# Designing a minibinder for CymR, mutation by mutation

The target is the HTH-type transcriptional regulator CymR from Planctomycetia.

Target sequence: MKVSRTVTYAVQALLQLSVYEGEGPVPCNRLAREGRMPERFLLQILRDLVNSGILRSVRGVEGGYRLARSTDEITLEDIFEAVDSPLIASVPPLDEMPDNARETLMETFSGIAQGVREQLRAVRLVDLLKAHQAPASLTTN

Starting binder sequence: GEEEEEEEFSRLYKKYRPIAKEVMEETGSLSETLKRGRALFKKDGVKPEFAKDLIAFFTIELEDLDEQ

Computed backbone of the complex, before any changes:
Amino acid sequence: MKVSRTVTYAVQALLQLSVYEGEGPVPCNRLAREGRMPERFLLQILRDLVNSGILRSVRGVEGGYRLARSTDEITLEDIFEAVDSPLIASVPPLDEMPDNARETLMETFSGIAQGVREQLRAVRLVDLLKAHQAPASLTTN
Amino acid sequence: GEEEEEEEFSRLYKKYRPIAKEVMEETGSLSETLKRGRALFKKDGVKPEFAKDLIAFFTIELEDLDEQ
């Protein structure tokens, strides 16, 4: 299983915004440069995060992006649903498949999807910030 | 203006992203996914400059999933 580059960049941007919370909005080009992410691609991710209510945009010369929710209220489930596909089961129709078999497949995959959502909901942005902090170690290059 | 074009690009990206992901999942091939994407953009009359940008975006998004 691979986490998409879209989700990875979203998490990276949110971590950066969390570090700069209190310093005012951060523009996309700074997030992209510091995170080594393609700027135009990141802009679409940031738009998705604003549309979902995770981020808020601020217009103007000193504008940019900032968190709209606290780091303990933003979950991996929120991030996945904002920038990737909904976490729901779908079983394509097949006329030859018996109804009871299709129902069992749907129940099975709906349970799997719910389990994934629960696991993602249990991980908050604040939990990733704790793991992001460098251990007490040498600071030399 | 520029904001209008970026909003139009965003709409196109959202329209085609699920299709590109599905093709990528089914084929395991970035090359085949982008080939089908180009054909679909041409069929749908997507402006060439937007089509080029969409190809670049799906490359960024999907290249790590390439099984080829």

All structures and outcomes here are model predictions, and none has been tested by experiment.

## Glu3Asp/Lys14Val

The first candidate changes helix 1 of the starting design, our initial reference, where Glu3 forms a salt bridge with the target's Arg59 and Lys14 forms one with its Asp48. Glu3Asp/Lys14Val is expected to lower affinity for CymR.

No reliable bound structure emerges. Aspartate has a shorter reach and valine has no charge, so either could weaken the pairing with the target.

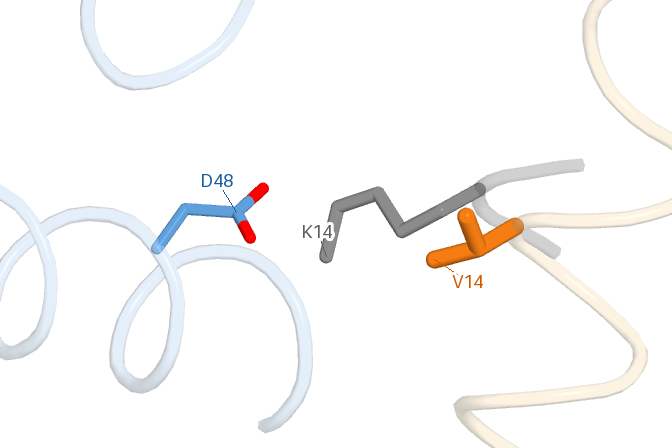
Lys14Val near Asp48, with the old side chain in gray, the new one in orange and target residues in blue. Here and below, any dashes link polar atoms that lie close in one sampled model; the text counts only contacts that most of the models share.

## Phe9Leu/Lys21Arg

Also in helix 1, Phe9 rests against the target's Arg40 and Gln44, while Lys21 pairs with its Asp84. With Phe9Leu/Lys21Arg, predicted binding appears enhanced, and this candidate becomes the reference.

Leu9 only grazes Arg40. Arg21 keeps the salt bridge, lies against Asp84 and hydrogen-bonds to the backbone of the target's Val83. Arginine's broad, donor-rich tip plausibly suits this acidic spot, though the smaller residue at 9 may contribute too. The binder's Glu3 and Lys14 lose their salt bridges, and its Arg17 loses a bond to Val83.

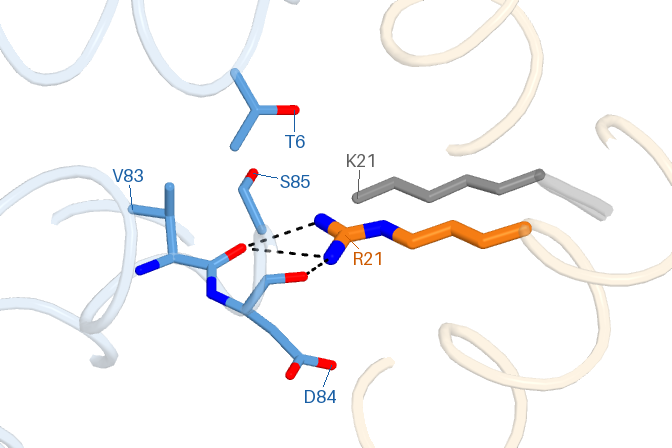
Lys21Arg beside the target's Val83, Asp84 and Ser85.

## Glu6His/Glu63Val

The binder's Glu6 pairs with Arg40 and touches Leu43, and in helix 3 its Glu63 lies along Arg5 in a salt bridge. If I had to sum up the prediction for Glu6His/Glu63Val, it'd be "much worse."

The model cannot place this binder with confidence. Both mutations remove a negative charge facing a target arginine, a likely cost that this candidate cannot apportion between them.

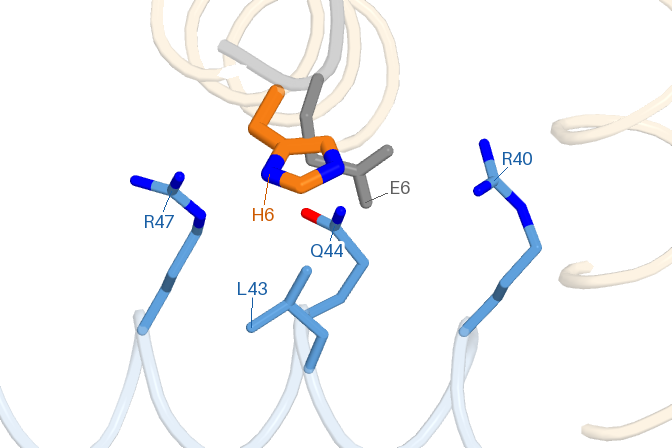
Glu6His with the target's Arg40, Leu43, Gln44 and Arg47.

## Ser10Leu/Ile60Asp/Asp64Glu

In the reference, Ser10 hydrogen-bonds to the target's Gln44 and Arg47, and Ile60 sits against its Pro38 and Phe41. The binder's Asp64 pairs with Arg5 and bonds to Lys2 through the backbone. Ser10Leu/Ile60Asp/Asp64Glu is predicted to make a far poorer binder than the reference.

No dependable complex results. Leucine's side chain cannot hydrogen-bond, and aspartate brings charge to a nonpolar patch. Either seems more disruptive than lengthening the acid at 64.

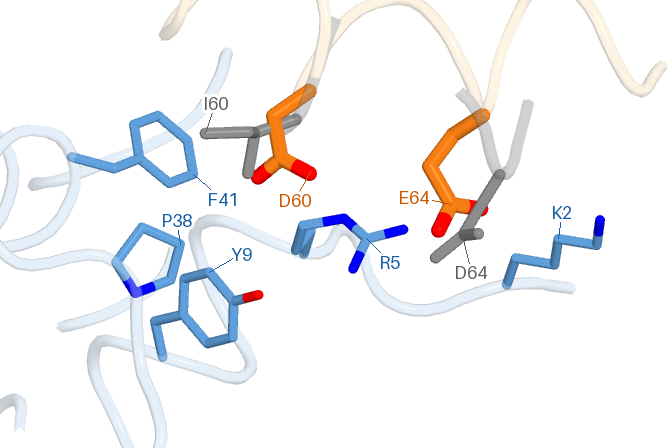
Ile60Asp/Asp64Glu near the target's Lys2, Arg5, Pro38 and Phe41.

## Asp53Pro/Glu63Asn

These helix 3 acids both pair with target arginines, Asp53 with Arg40 and Glu63 with Arg5. In the model, Asp53Pro/Glu63Asn seems to strongly disfavor complex formation.

Pro53 still touches Arg40, but Asn63 holds no lasting contact, and the binder's Glu61 leaves Phe41. Renewed salt bridges from the binder's Glu3 and Lys14, and a contact from Ile60 to Arg5, do not compensate. Losing the charge at 63 is a plausible cause, and proline may also strain the helix.

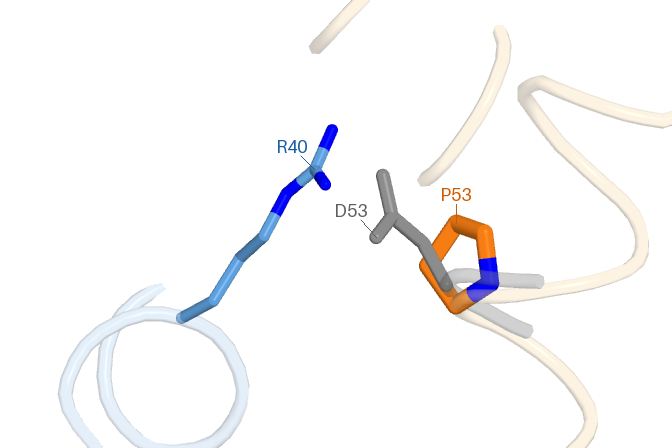
Asp53Pro beside the target's Arg40.

## Phe57Tyr

Phe57, in helix 3, nestles among the target's Arg40, Phe41 and Gln44. Phe57Tyr is expected to lower affinity sharply.

Adding just a hydroxyl leaves the model without a trustworthy complex. The ring probably occupies a snug site with no room, or no hydrogen-bond partner, for a polar group.

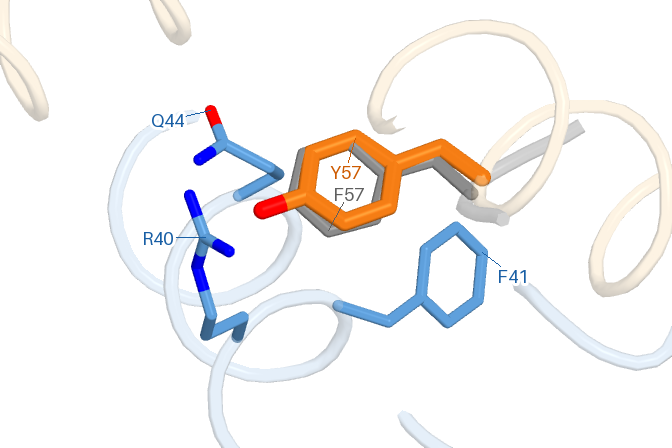
Phe57Tyr among the target's Arg40, Phe41 and Gln44.

## Glu6Asp/Ser10Asp/Ile60Phe

This candidate alters the binder's Glu6, which contacts Arg40 and Leu43, Ser10, which bonds to Gln44 and Arg47, and Ile60, which covers Pro38 and Phe41. With Glu6Asp/Ser10Asp/Ile60Phe, predicted binding appears greatly diminished.

The binder's placement becomes uncertain. Phenylalanine may be too bulky at 60, or aspartate may fit poorly in serine's place. The result says little about Glu6Asp alone.

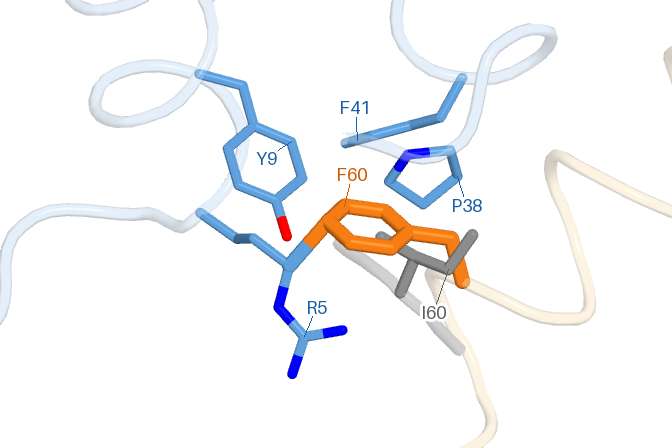
Ile60Phe near the target's Arg5, Tyr9, Pro38 and Phe41.

## Ser10Thr/Lys14Ala/Glu63Met

The binder's Ser10 bonds to Gln44 and Arg47, Lys14 now only brushes Asp48 and Asn51, and Glu63 pairs with Arg5. My short summary of the prediction for Ser10Thr/Lys14Ala/Glu63Met is "far worse."

No convincing bound arrangement is found. Methionine has glutamate's length without its charge, which may be the problem. Threonine's extra methyl or the loss of lysine could also matter.

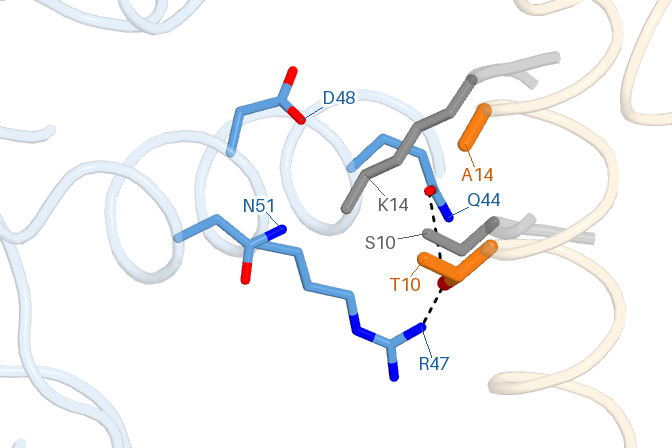
Ser10Thr/Lys14Ala facing the target's Gln44, Arg47, Asp48 and Asn51.

## Lys14Asn

Here Lys14, with its glancing contacts to the target's Asp48 and Asn51, changes alone. Relative to the reference, Lys14Asn makes a poorer predicted binder.

Asn14 just reaches Asp48. Elsewhere, the binder's Arg21 gains a hydrogen bond to Ser85 and its Leu65 leaves Lys2. These shifts do not clearly explain the result, but a positive charge near Asp48 may help even without a steady salt bridge.

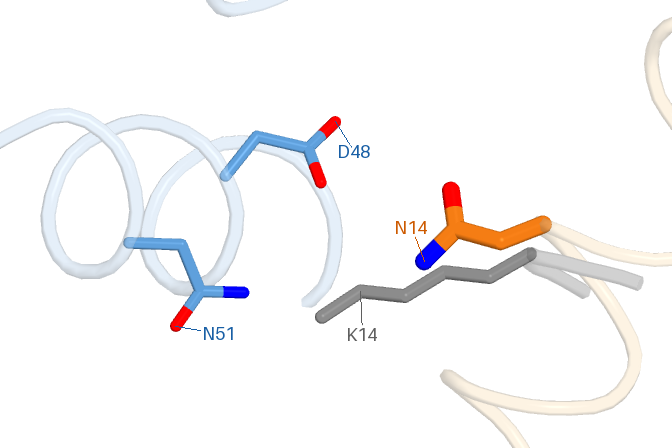
Lys14Asn near the target's Asp48 and Asn51.

## Arg17His/Ile60Gln/Leu65Glu

The binder's Arg17 forms a salt bridge with Asp48, Ile60 lies on Pro38 and Phe41, and Leu65 touches Lys2. Arg17His/Ile60Gln/Leu65Glu is computed to weigh heavily against complex formation.

The model settles on no reliable docking. Histidine is shorter than arginine and mostly neutral, and the other mutations make nonpolar contacts polar, so any of them could be responsible.

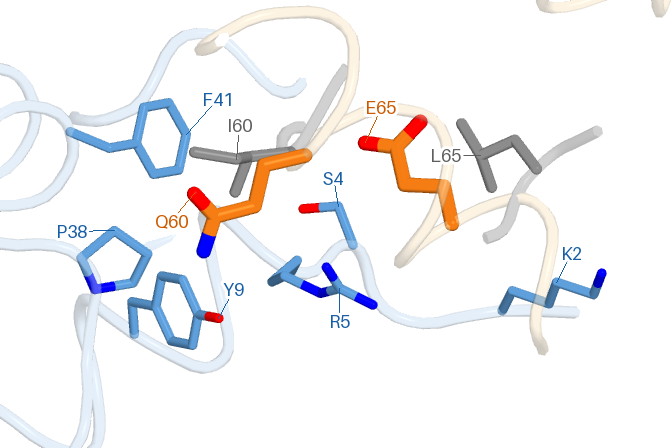
Ile60Gln/Leu65Glu laid onto the reference's pose, near the target's Lys2, Arg5, Pro38 and Phe41.

## Arg21Lys/Phe57Gln

Arg21 engages the target's Val83 and Asp84, while Phe57 fits against its Arg40, Phe41 and Gln44. Arg21Lys/Phe57Gln is expected to reduce affinity substantially.

The bound structure is again unreliable. The starting design docks with lysine at 21, so suspicion falls mainly on glutamine, which lacks the broad nonpolar face of the ring.

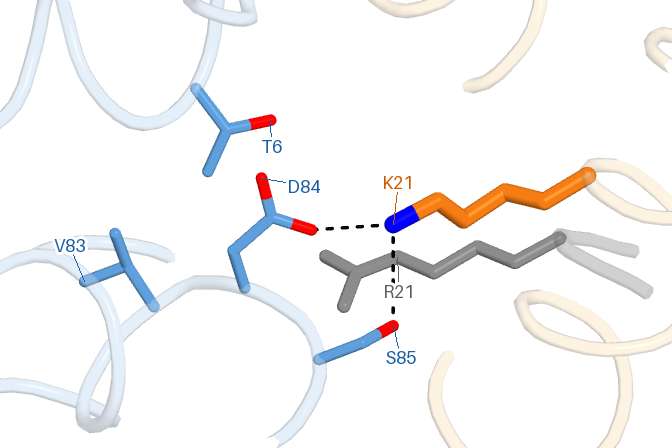
Arg21Lys beside the target's Val83, Asp84 and Ser85.

## Glu6Asp/Glu7Asp/Glu61Lys

In helix 1, Glu6 contacts the target's Arg40 and Leu43, and Glu7 skims its Arg47. In helix 3, Glu61 rests on the target's Phe41. In the presence of Glu6Asp/Glu7Asp/Glu61Lys, modelled binding appears stronger, and all three mutations pass into the new reference.

Asp6 keeps Leu43 and trades the Arg40 salt bridge for a backbone hydrogen bond with Arg47, which Asp7 now pairs with. Lys61 forms a salt bridge with Asp84 and bonds to the backbone of Val83 and Asp84. The binder's Arg21 gives up its Val83 bond, while its Arg17 and Ile60 gain contacts with Asp84 and Arg5, respectively.

Reversing the charge at 61 plausibly suits the target's acidic loop, but the gain belongs to the set.

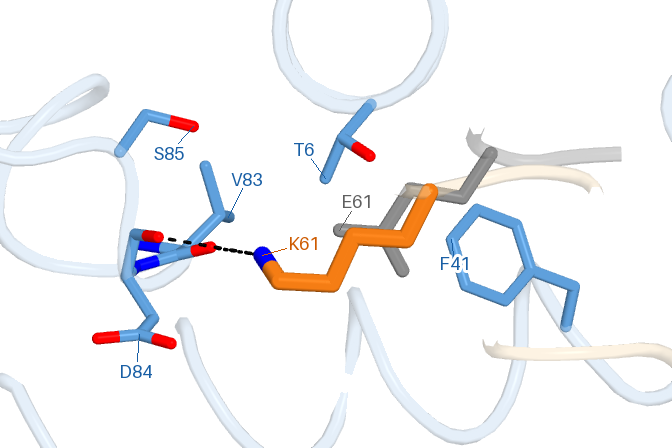
Glu61Lys with the target's Phe41, Val83 and Asp84.

## Asp6Glu/Arg21Lys/Lys61Ile

The binder's Asp6 meets Leu43 and Arg47, Arg21 pairs with Asp84 and touches Pro86, and Lys61 engages Val83 and Asp84. In a word, the prediction for Asp6Glu/Arg21Lys/Lys61Ile is "worse."

Glu6 makes the same contacts as Asp6. Lys21 has only a hydrogen bond to the backbone of Asp84, and Ile61 lies on Phe41. Although the binder's Asp64 regains a salt bridge with Arg5, the weaker charge pairing around Asp84 probably outweighs it.

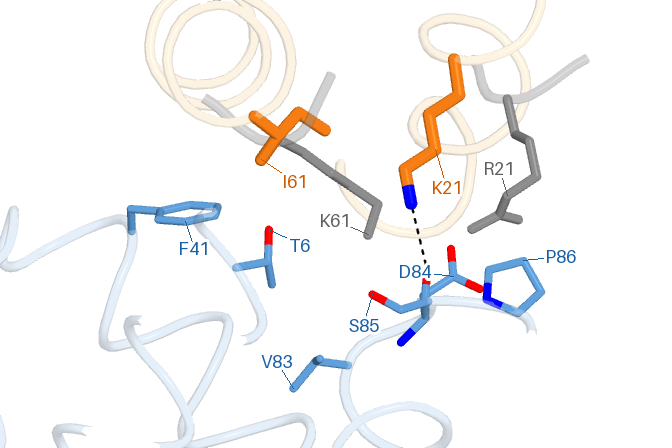
Lys61Ile/Arg21Lys around the target's Phe41, Val83, Asp84 and Pro86.

## Ile60Ala/Glu63Asp

Ile60 now contacts the target's Arg5, Pro38 and Phe41, and Glu63 still pairs with that arginine. Ile60Ala/Glu63Asp is predicted to make a much weaker binder than the reference.

No credible complex is obtained. Both side chains shrink, so alanine may leave the nonpolar patch uncovered, and aspartate may fall short of Arg5 despite keeping the charge.

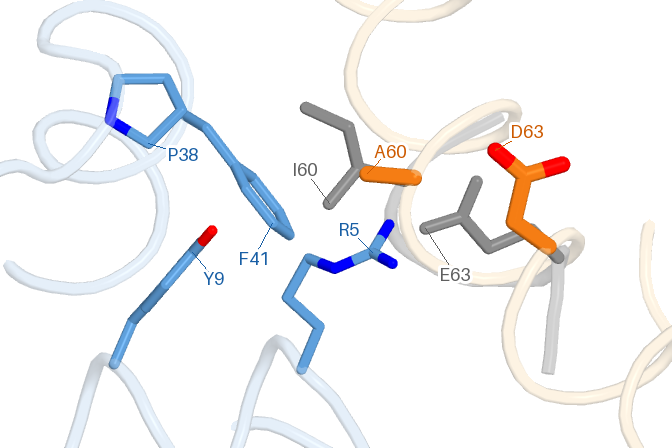
Ile60Ala/Glu63Asp near the target's Arg5, Pro38 and Phe41.

## Asp53Trp

The binder's Asp53 forms a salt bridge with the target's Arg40. Relative to the reference, Asp53Trp seems to favor complex formation in the model, and it is carried forward.

Trp53 lies against Arg40, and the gain comes even though the binder's Lys61 loses its salt bridge with Asp84. A large aromatic ring can cover an arginine and attract its charge through a cation–π interaction, a likely advantage that the earlier proline could not offer.

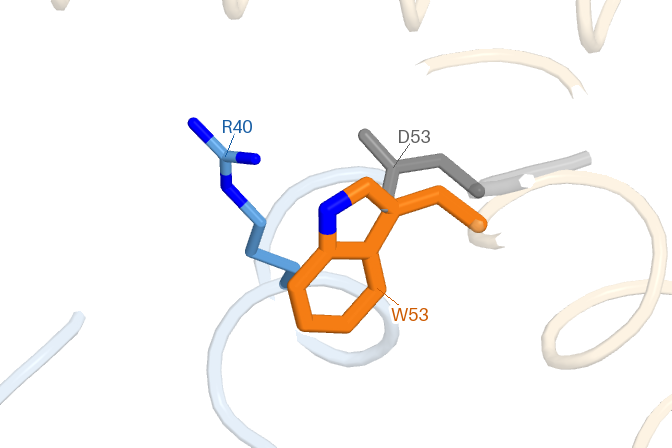
Asp53Trp beside the target's Arg40.

## Glu63Val

Glu63, still paired with the target's Arg5, now changes by itself. Glu63Val is expected to cause a large drop in affinity.

Val63 makes no persistent contact, and the rest of the interface shows no notable change. This points to the salt bridge as important, consistent with the poor predictions for candidates carrying asparagine, methionine or the shorter aspartate here.

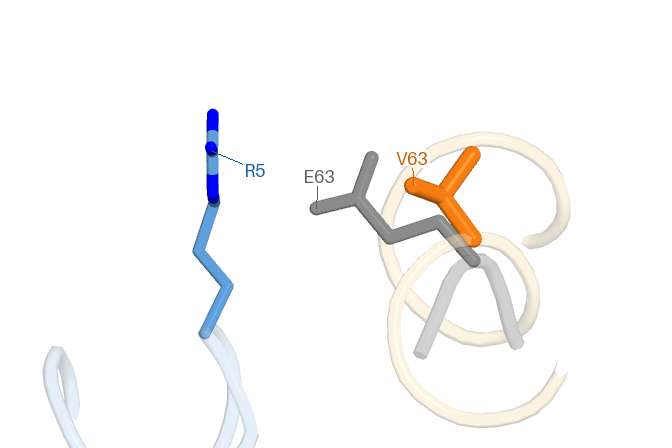
Glu63Val beside the target's Arg5.

## Glu67Asp

Glu67 sits in the binder's C-terminal tail and has no stable contact with the target. With Glu67Asp, predicted binding appears essentially unaffected, and the reference stays as it is.

Asp67 is equally detached. Shortening an acid away from the interface presumably changes little that the target can sense.

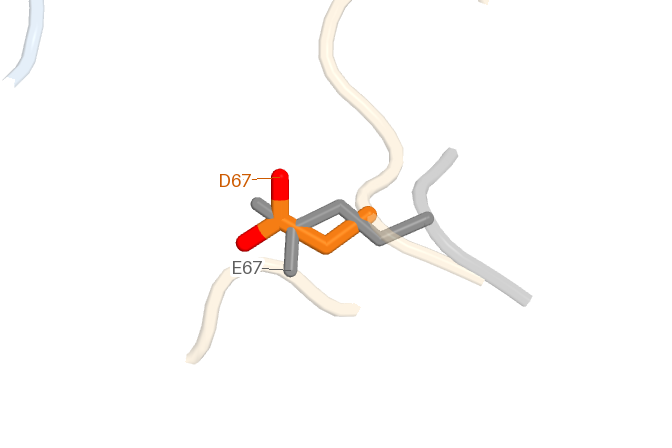
Glu67Asp, with no target residue close enough to be drawn.

## Asp7Gly/Ser10Asp

The binder's Asp7 pairs with Arg47, and its Ser10 hydrogen-bonds to Gln44 and Arg47. Summed up briefly, the prediction for Asp7Gly/Ser10Asp is "much worse."

Gly7 hardly reaches Arg47, and Asp10 presses against it without serine's hydrogen bonds or a salt bridge. The binder's Lys14 pairs with Asp48 again, but that is not enough. Moving the acid a turn along the helix apparently fails to preserve the polar network, and glycine may also loosen the helix.

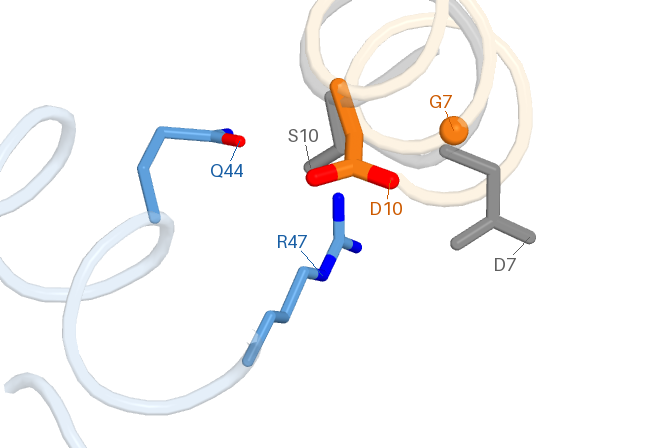
Ser10Asp/Asp7Gly facing the target's Gln44 and Arg47.

## The resulting design

The best design is the Asp53Trp candidate, which carries Glu6Asp/Glu7Asp/Phe9Leu/Lys21Arg/Asp53Trp/Glu61Lys. It is predicted to bind far better than the starting design, with a confidently modelled interface.

Final binder sequence: GEEEEDDELSRLYKKYRPIAREVMEETGSLSETLKRGRALFKKDGVKPEFAKWLIAFFTIKLEDLDEQ

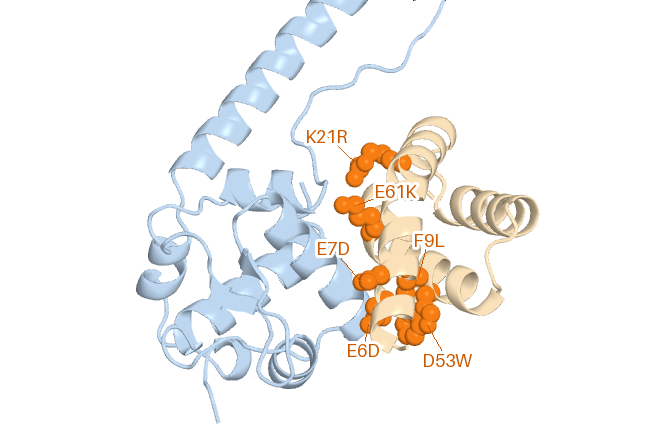
The whole final complex, with the target in pale blue, the binder in pale orange and side chains that differ from the start as orange spheres.

## What CymR wants from a binder

The predictions favor a nonpolar center on helix 3: Phe57 against the target's Arg40, Phe41 and Gln44, and Ile60 over its Arg5, Pro38 and Phe41. Beside them, tryptophan at 53 is preferred to aspartate for covering Arg40.

Around that center, they favor complementary charges. The binder's Glu63 pairs with Arg5, its Glu5 and Asp6 with Arg40 in the final model, and its Asp7 with Arg47. The target's Asp48 and the loop around Asp84 suit long, positive side chains, supplied by Arg17, Arg21 and Lys61, with Lys14 also worth keeping. At binder position 10, a small serine bonds to Gln44 and Arg47.

The clearest things to avoid, each modelled alone, are tyrosine at 57, valine at 63 and, less severely, asparagine at 14. Every candidate replacing Ser10 or Ile60 also fares much worse, though always alongside other mutations. The tail position 67, by contrast, accepts either acid.